# Substitutions in a helical minibinder against a Bacillota cyclic nucleotide-binding domain

The target was a cyclic nucleotide-binding domain-containing protein from Bacillota, and the sequence used may be just one domain of it.

Target sequence: MHIIEIIESNKGIKKILRDCPYEILKKWEFKEYSKGQLICHQDMQYEYFYIIVKGYANISLTAENGKKYSQAIYKNGDYFGELEIFDNKPYICSIEALTDIQVIRIGRENFLKWIDKDKSFSLHIMKTFRKEINFHCIYRCR

Starting binder, 63 residues: MLTRSEYMRLHLELSARADRTYKRFVRAIRRGDSEARVDRLSRRAVRYSQRAFRAYAMVEALR

Modelled complex:
Amino acid sequence: MHIIEIIESNKGIKKILRDCPYEILKKWEFKEYSKGQLICHQDMQYEYFYIIVKGYANISLTAENGKKYSQAIYKNGDYFGELEIFDNKPYICSIEALTDIQVIRIGRENFLKWIDKDKSFSLHIMKTFRKEINFHCIYRCR
Amino acid sequence: MLTRSEYMRLHLELSARADRTYKRFVRAIRRGDSEARVDRLSRRAVRYSQRAFRAYAMVEALR
């Protein structure tokens, strides 16, 4: 699916990508995952920033007792991977497709170039980043 | 302040509520229920799960 078609069909994604420079906009990749498929594994290093186009994803952590605890359910217009890119550390949660899911993703290098060139998105991410840091502090194991 | 045993009981109760709400959420998606209902169920399921995890963390801290 072409990035322009995705932008025109999704108001949330259109808003996020509004000021994304063309040179970076053409670097987005469309990916699909089947229900039950893991998009990102707990403790893996993220190489991408993801935006959900369609479907639902569960963000969960597996504790020492072997039990999974859902931390968020994301849907169209939600995104993930930004904290791991900035922190350069493994994600403490797994991300699993709850339905068939469509995403767009962009590599770490191009995400950082986008942040550098798009002040409005940078400000949005800074606000979101503050919330996520507080969330991670609350939900860190031990 | 709760005891370790009381936190374990709380963890089990919140986990059961999370599981039941998650099942309702999945059924709501399958049925094509309204976006408002799906969103409400997803938020509730996550809230119960987060509280269950915090209760379990207290069980471990009081070990």
């Amino acid at each position: 699916m072409h990035i322009i078609e995705i932008i025109e069909s999704n108001k949330g994604i259109k808003k996020i990508l509004r000021d994304c420079p063309y040179e970076i906009l053409k670097k987005w990749e469309f990916k699909e995952y089947s229900k039950g498929q893991l998009i990102c594994h707990q403790d893996m290093q993220y190489e991408y920033f993801y935006i959900i186009v369609k479907g639902y994803a569960n963000i969960s952590l597996t504790a020492e007792n072997g039990k999974k605890y859902s931390q968020a359910i994301y849907k169209n217009g939600d995104y993930f991977g930004e904290l791991e890119i900035f922190d350069n550390k493994p994600y403490i949660c797994s991300i699993e497709a709850l339905t068939d899911i469509q995403v767009i993703r962009i590599g770490r290098e191009n995400f950082l170039k986008w942040i550098d060139k798009d002040k409005s998105f940078s400000l949005h991410i800074m606000k979101t980043f503050r919330k996520e840091i507080n969330f991670h502090c609350i939900y860190r194991c031990r | 302040m709760l005891t370790r045993s009381e936190y374990m009981r709380l963890h089990l109760e919140l986990s059961a509520r999370a599981d039941r709400t998650y099942k309702r959420f999945v059924r709501a998606i399958r049925r094509g229920d309204s976006e408002a209902r799906v969103d409400r169920l997803s938020r509730r399921a996550v809230r119960y799960s987060q509280r269950a995890f915090r209760a379990y963390a207290m069980v471990e801290a009081l070990r």

The site centred on the target's strand residues L61 and Y69 through I73, bordered by Y56, N65, K75, L98 and T99 in loops and Y139 in a helix. The binder met it with two helices. All structures and binding outcomes here were computed, and none was measured. Each mutant was compared with the parent sequence, meaning the best design up to that point. Substitutions always refer to the binder.

## I29L/F53K

With I29L/F53K introduced, the predicted verdict for binding was severe impairment. Binder I29 had rested against target Y56 and T99, and binder F53 against target L61, Y69 and Y139. The mutant could not be placed reliably. A charged lysine plausibly suited that greasy patch poorly, though the substitutions were not separated.

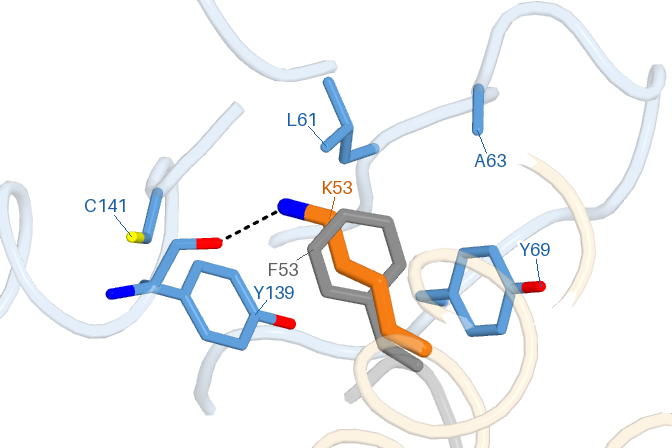
F53K near target L61, Y69 and Y139, with the old side chain gray, the new one orange and target residues blue. The close-ups each come from a single predicted structure, whose polar contacts are dashed; the discussion ignores those that don't recur across predictions.

## F25Y/Q50E

For F25Y/Q50E, predicted binding went down sharply. Binder F25 had lain against target Y56, I73 and L98, while binder Q50 hydrogen-bonded to the backbone of target Q71. No dependable complex emerged. Tyrosine may have buried an unpaired hydroxyl, and glutamate lacks glutamine's hydrogen-bond donor.

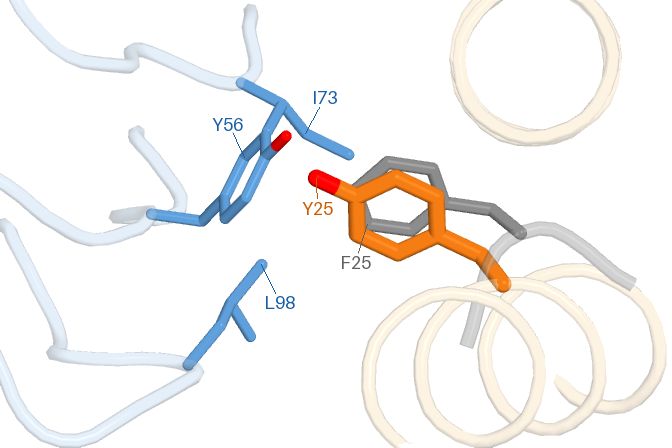
F25Y beside target Y56, I73 and L98.

## S15P/E35L/V46L

The S15P/E35L/V46L mutant was dropped as a weaker predicted binder. Binder S15 had only grazed target K67, but E35 had formed a salt bridge with target K75, and V46 had covered target Q71, A72 and I73. The new pose was uncertain. A proline within the first helix, the lost charge or the larger leucine could each have contributed.

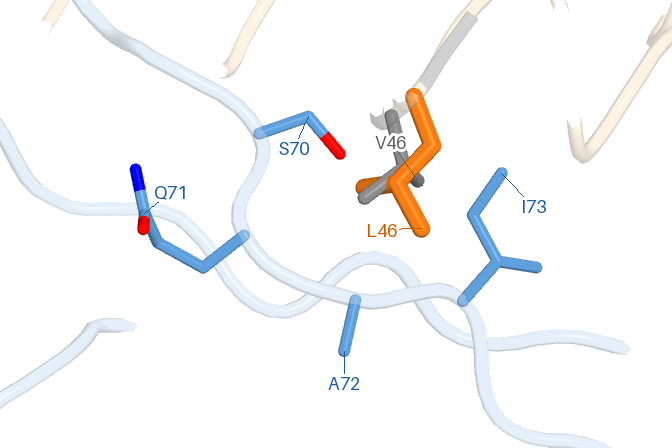
V46L beside target Q71, A72 and I73.

## S15W/D39W/F53L

The S15W/D39W/F53L mutant was predicted to associate far less readily than the parent sequence. Its contacts could not be established. It put bulky tryptophans near target K67 and in place of binder D39, another salt-bridge partner of target K75. It also removed the aromatic ring that had met target L61, Y69 and Y139.

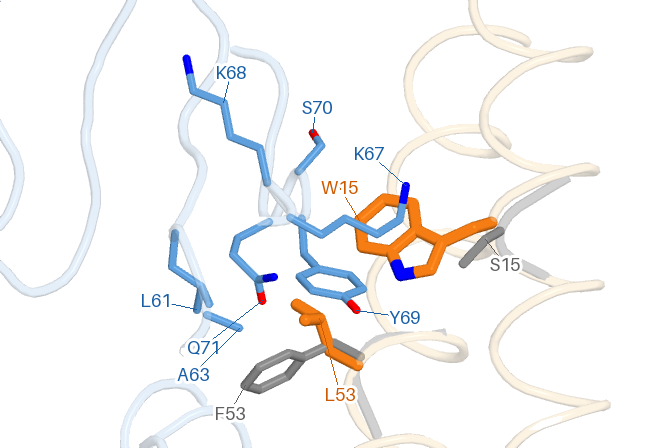
F53L and S15W laid onto the earlier pose, near target L61, K67 and Y69.

## I29L/V38A/F53K

The predicted effect of I29L/V38A/F53K on binding was a reduction. Binder V38, like I29, had leaned on target Y56, and alanine offered less surface for that contact. Again no trustworthy pose accompanied a lysine at position 53. The contacts did not explain why the loss was smaller than with I29L/F53K.

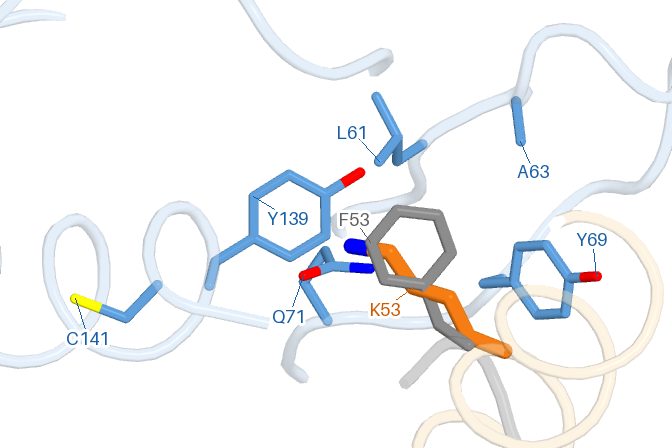
F53K near target L61, Y69 and Y139.

## D19Q/I29T/Y56S

D19Q/I29T/Y56S hurt predicted binding badly. Binder D19 had merely brushed target K67, whereas I29 had met target Y56 and T99, and the binder's own Y56 had lain along target A63 and N65. The mutant's placement was unresolved. Smaller, polar side chains at 29 and 56 probably gave up packing at both ends of the interface.

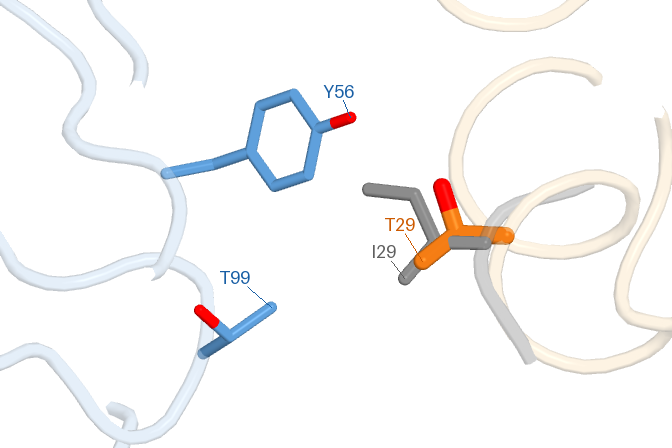
I29T laid onto the earlier pose, beside target Y56 and T99.

## D39Q/S49Q

With D39Q/S49Q, the computed verdict was a large impairment. Binder D39 had paired with target K75, and binder S49 had sat against target S70, hydrogen-bonding to its backbone. No reliable arrangement was found. Glutamine removed the charge at 39 and may have been too long for the close approach at 49.

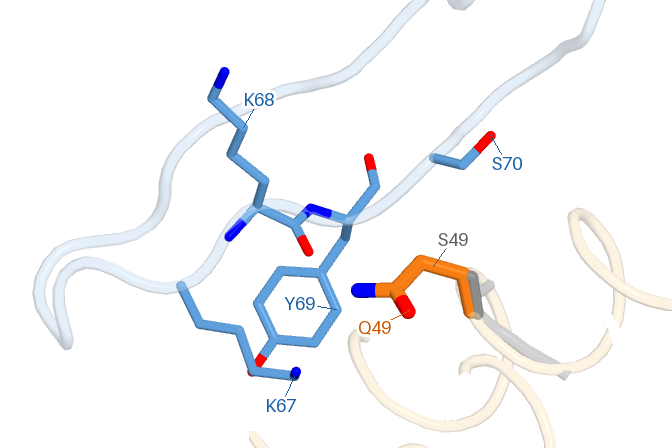
S49Q laid onto the earlier pose, beside target Y69 and S70.

## V26L

For V26L, predicted binding went up. Binder V26 had made no consistent contact, while the longer leucine just reached target L98. That light hydrophobic touch may have helped, as may leucine's greater preference for helices. V26L was carried into the parent sequence.

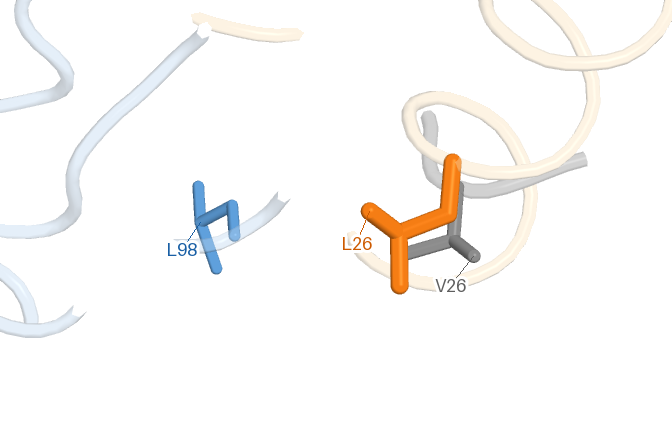
V26L beside target L98.

## V46Q/S49A

The V46Q/S49A mutant was set aside as a much weaker predicted binder. Binder V46 had covered target Q71, A72 and I73, and S49 had bonded to the backbone of target S70. The mutant had no well-defined pose. It put a polar amide over a largely nonpolar surface and removed the serine hydroxyl, and either could have been costly.

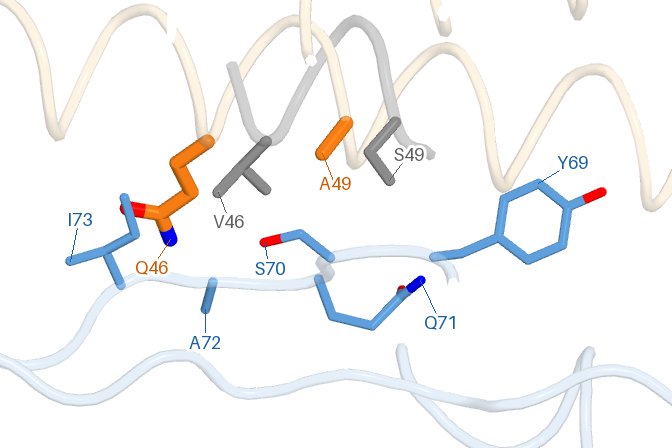
V46Q and S49A along target Y69 to I73.

## V46L/Y56W/A57L

The V46L/Y56W/A57L mutant was modelled as associating less readily than the parent sequence. Binder L46 kept valine's contacts and added target S70, while W56 kept target N65 but lost A63. Binder L57 reached target R142, where alanine had had no steady partner. Binder E60 gained a salt bridge to R142 but also approached the like-charged target E64. That repulsion, or a poorer fit of the larger side chains, may have outweighed the new contacts.

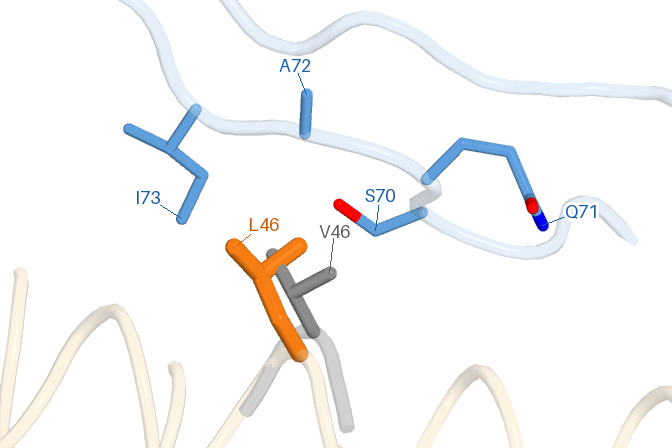
V46L beside target S70, Q71, A72 and I73.

## I29T/E35G/A52I

The computed effect of I29T/E35G/A52I was a large reduction in binding. Binder I29 had met target Y56 and T99, E35 had paired with target K75, and A52 had touched target Y69. The new contacts were indeterminate. Threonine offered less hydrophobic surface, glycine removed a charge and could loosen the helix, and isoleucine added branching near its backbone.

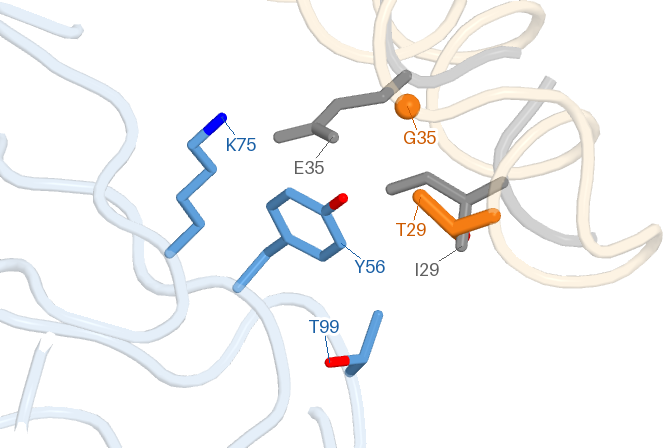
I29T and E35G near target Y56, K75 and T99.

## A57P

A57P hurt predicted binding. Neither alanine nor proline at this position touched the target consistently, so contacts did not explain the loss. Proline lacks a backbone NH and probably disturbed the second helix, which presented the nearby binder residues F53 and Y56.

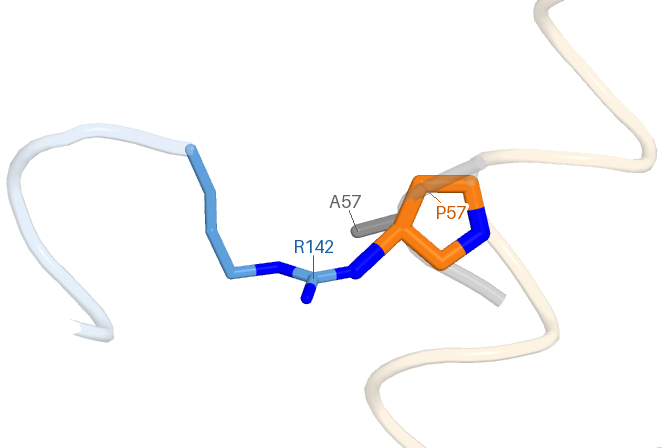
A57P near target R142.

## I29V/Y56F

With I29V/Y56F, the predicted verdict was essentially no change. Binder V29 kept target Y56 but lost T99, and binder F56 kept target N65 but lost A63. These peripheral contacts and the tyrosine hydroxyl seemed dispensable while both side chains stayed hydrophobic. The parent sequence was retained.

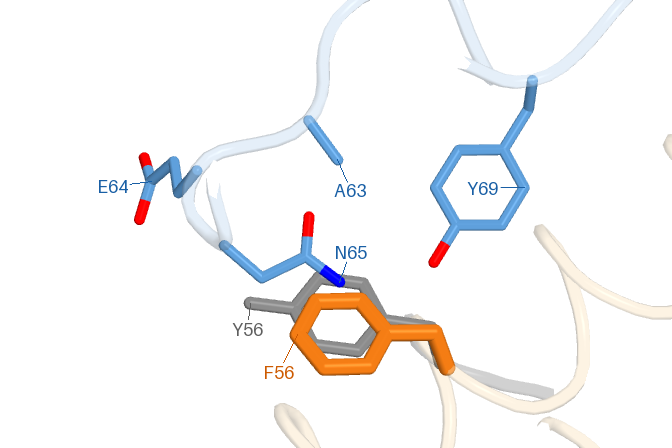
Y56F beside target A63, N65 and Y69.

## F25Y/V46Q

For F25Y/V46Q, predicted binding fell steeply. Binder F25 and V46 had both touched target I73, and the mutant could not be positioned with confidence. Each substitution had already appeared in a strongly impaired mutant, consistent with this surface disfavoring polar groups, although neither was tested alone.

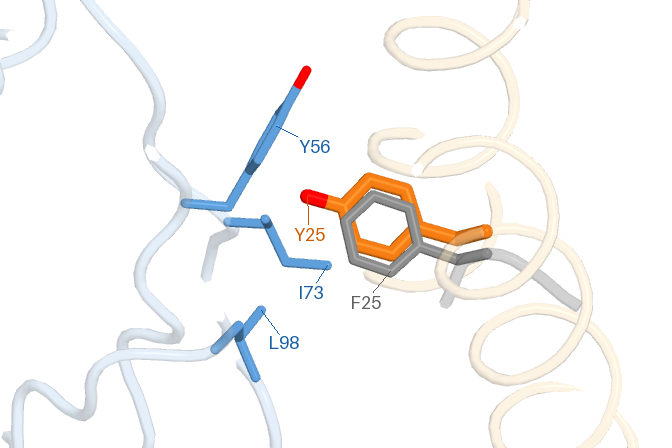
F25Y beside target Y56, I73 and L98.

## I29L/A57Q

The I29L/A57Q mutant was kept as a stronger predicted binder. Binder L29 met target Y56 and T99 as isoleucine had, while Q57 gave a previously idle position a hydrogen bond to the backbone of target Y139. Binder Y22 gained packing on target N58, binder Y56 bonded to the backbone of target N65, and binder F25 lost contact with target Y56.

The new hydrogen bonds may have helped, but neither substitution was isolated. Leucine's tolerance here also pointed to F53K as the likelier culprit in the earlier I29L mutants. Both substitutions joined the parent sequence.

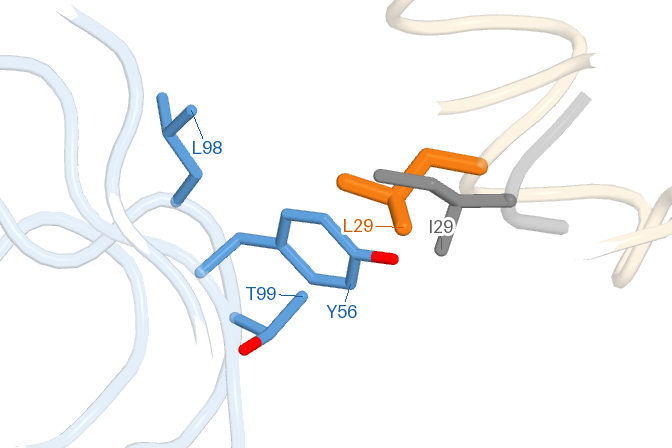
I29L beside target Y56, L98 and T99.

## L12A/E13R/A52F

The L12A/E13R/A52F mutant was predicted to associate more readily than the parent sequence. Binder positions 12 and 13 had no steady target contact before or after. Binder F52 met target Y69, as alanine had, but with a broad aromatic ring. Binder D39 gained a hydrogen bond to target Y56, while H11 lost packing on target Y69, and V46 and Q50 lost packing on target Q71. Ring-to-ring contact was a plausible source of the gain, though indirect effects from 12 and 13 remained possible. All three were carried forward.

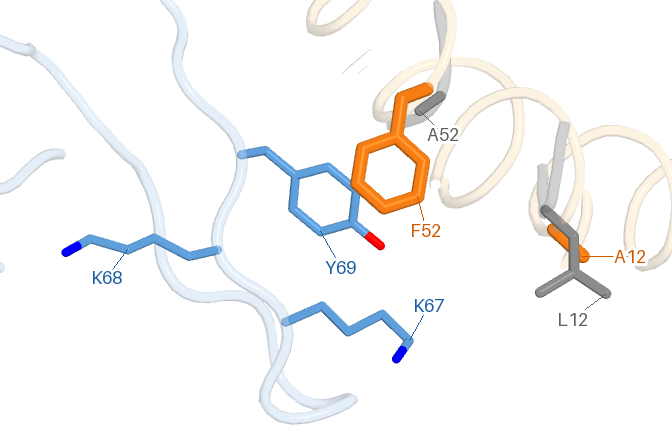
A52F and L12A near target K67, K68 and Y69.

## F25M/L29Y

The predicted effect of F25M/L29Y on binding was a large reduction. Binder F25 had covered target I73 and L98, whereas methionine touched target Y56 instead. Binder Y29 kept leucine's partners, target Y56 and T99. Binder Y22 left target N58, losing a hydrogen bond and packing, and shifted to target S70 and I73. Losing the phenyl ring, adding bulk at 29, or both apparently rearranged this part of the interface.

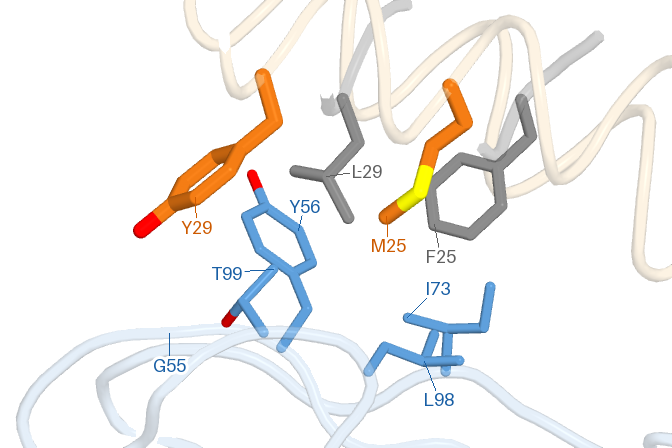
L29Y and F25M near target Y56, I73, L98 and T99.

## S49T

S49T hurt predicted binding severely. Binder S49 had nestled against target S70 and bonded to its backbone, but the mutant yielded no credible pose. Threonine retains a hydroxyl, so the likely problem was its extra methyl group, branching close to the helix where space appeared tight.

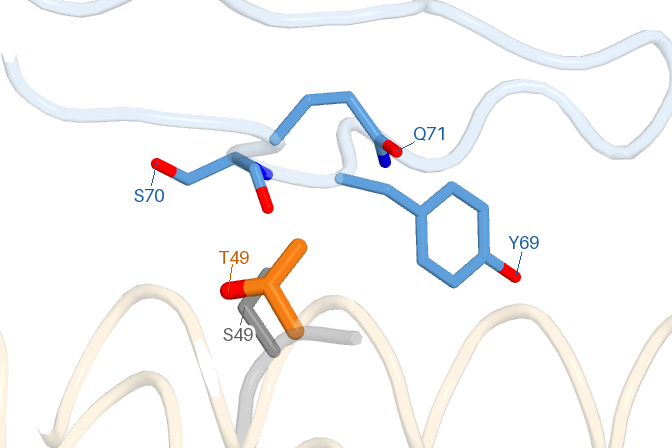
S49T laid onto the earlier pose, beside target Y69, S70 and Q71.

## S49N

With S49N, the computed verdict was no appreciable change. Asparagine preserved both the packing on target S70 and the hydrogen bond to its backbone. Unlike threonine it is unbranched at the beta carbon, and it is shorter than glutamine, which may explain the fit. The parent sequence kept serine.

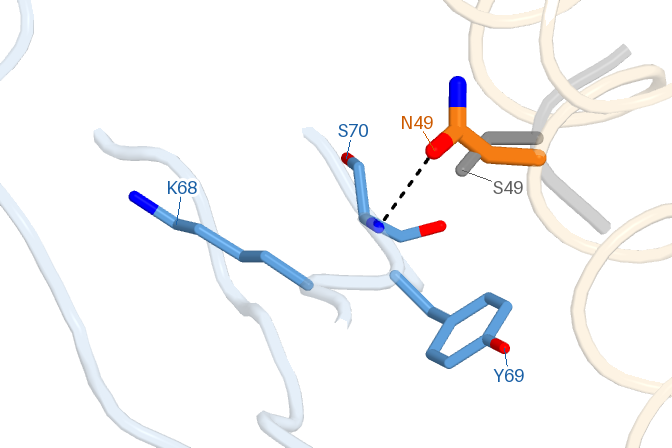
S49N beside target K68, Y69 and S70.

## The resulting design

The best design was the starting binder with L12A/E13R/V26L/I29L/A52F/A57Q, and it was predicted to bind far better than the start. Its interface was modelled confidently, although the hydrogen bonds from binder Q57 and Y56 were no longer among its contacts.

Final sequence: MLTRSEYMRLHARLSARADRTYKRFLRALRRGDSEARVDRLSRRAVRYSQRFFRAYQMVEALR

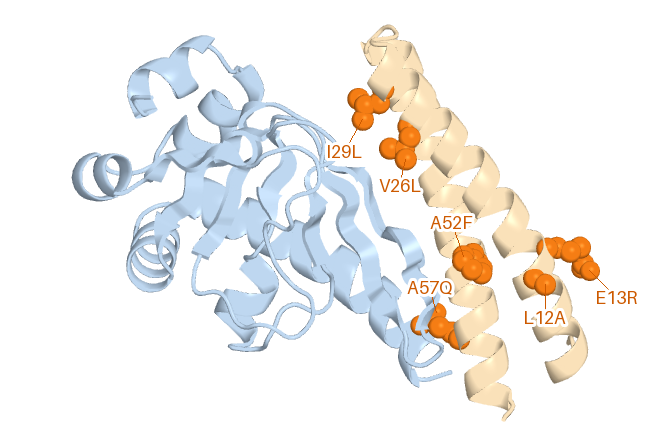
The final complex, with the target pale blue, the binder pale orange and side chains that differ from the start as orange spheres.

## What this target wants from a binder

The predictions favored hydrophobic coverage of two patches. In one, binder F25, L26 and V46 covered target A72, I73 and L98, with V38 and a medium aliphatic residue at 29 against target Y56. In the other, binder F52 and F53 met target Y69, F53 also reached target L61, and tyrosine or phenylalanine at 56 lay along target N65.

Between the patches, the predictions favored serine or asparagine at binder position 49, bonded to the backbone of target S70. The best design also kept binder Q50 on the backbone of target Q71, Y22 on target N58, and the acidic E35 and D39 on target K75.

The clearest things to avoid were threonine at 49 and proline at 57, each predicted to weaken binding on its own. Every mutant that replaced binder F25, E35, D39, V46 or F53, or put threonine at 29, also had weaker predicted binding, but those substitutions always came with others, so their individual costs remained uncertain.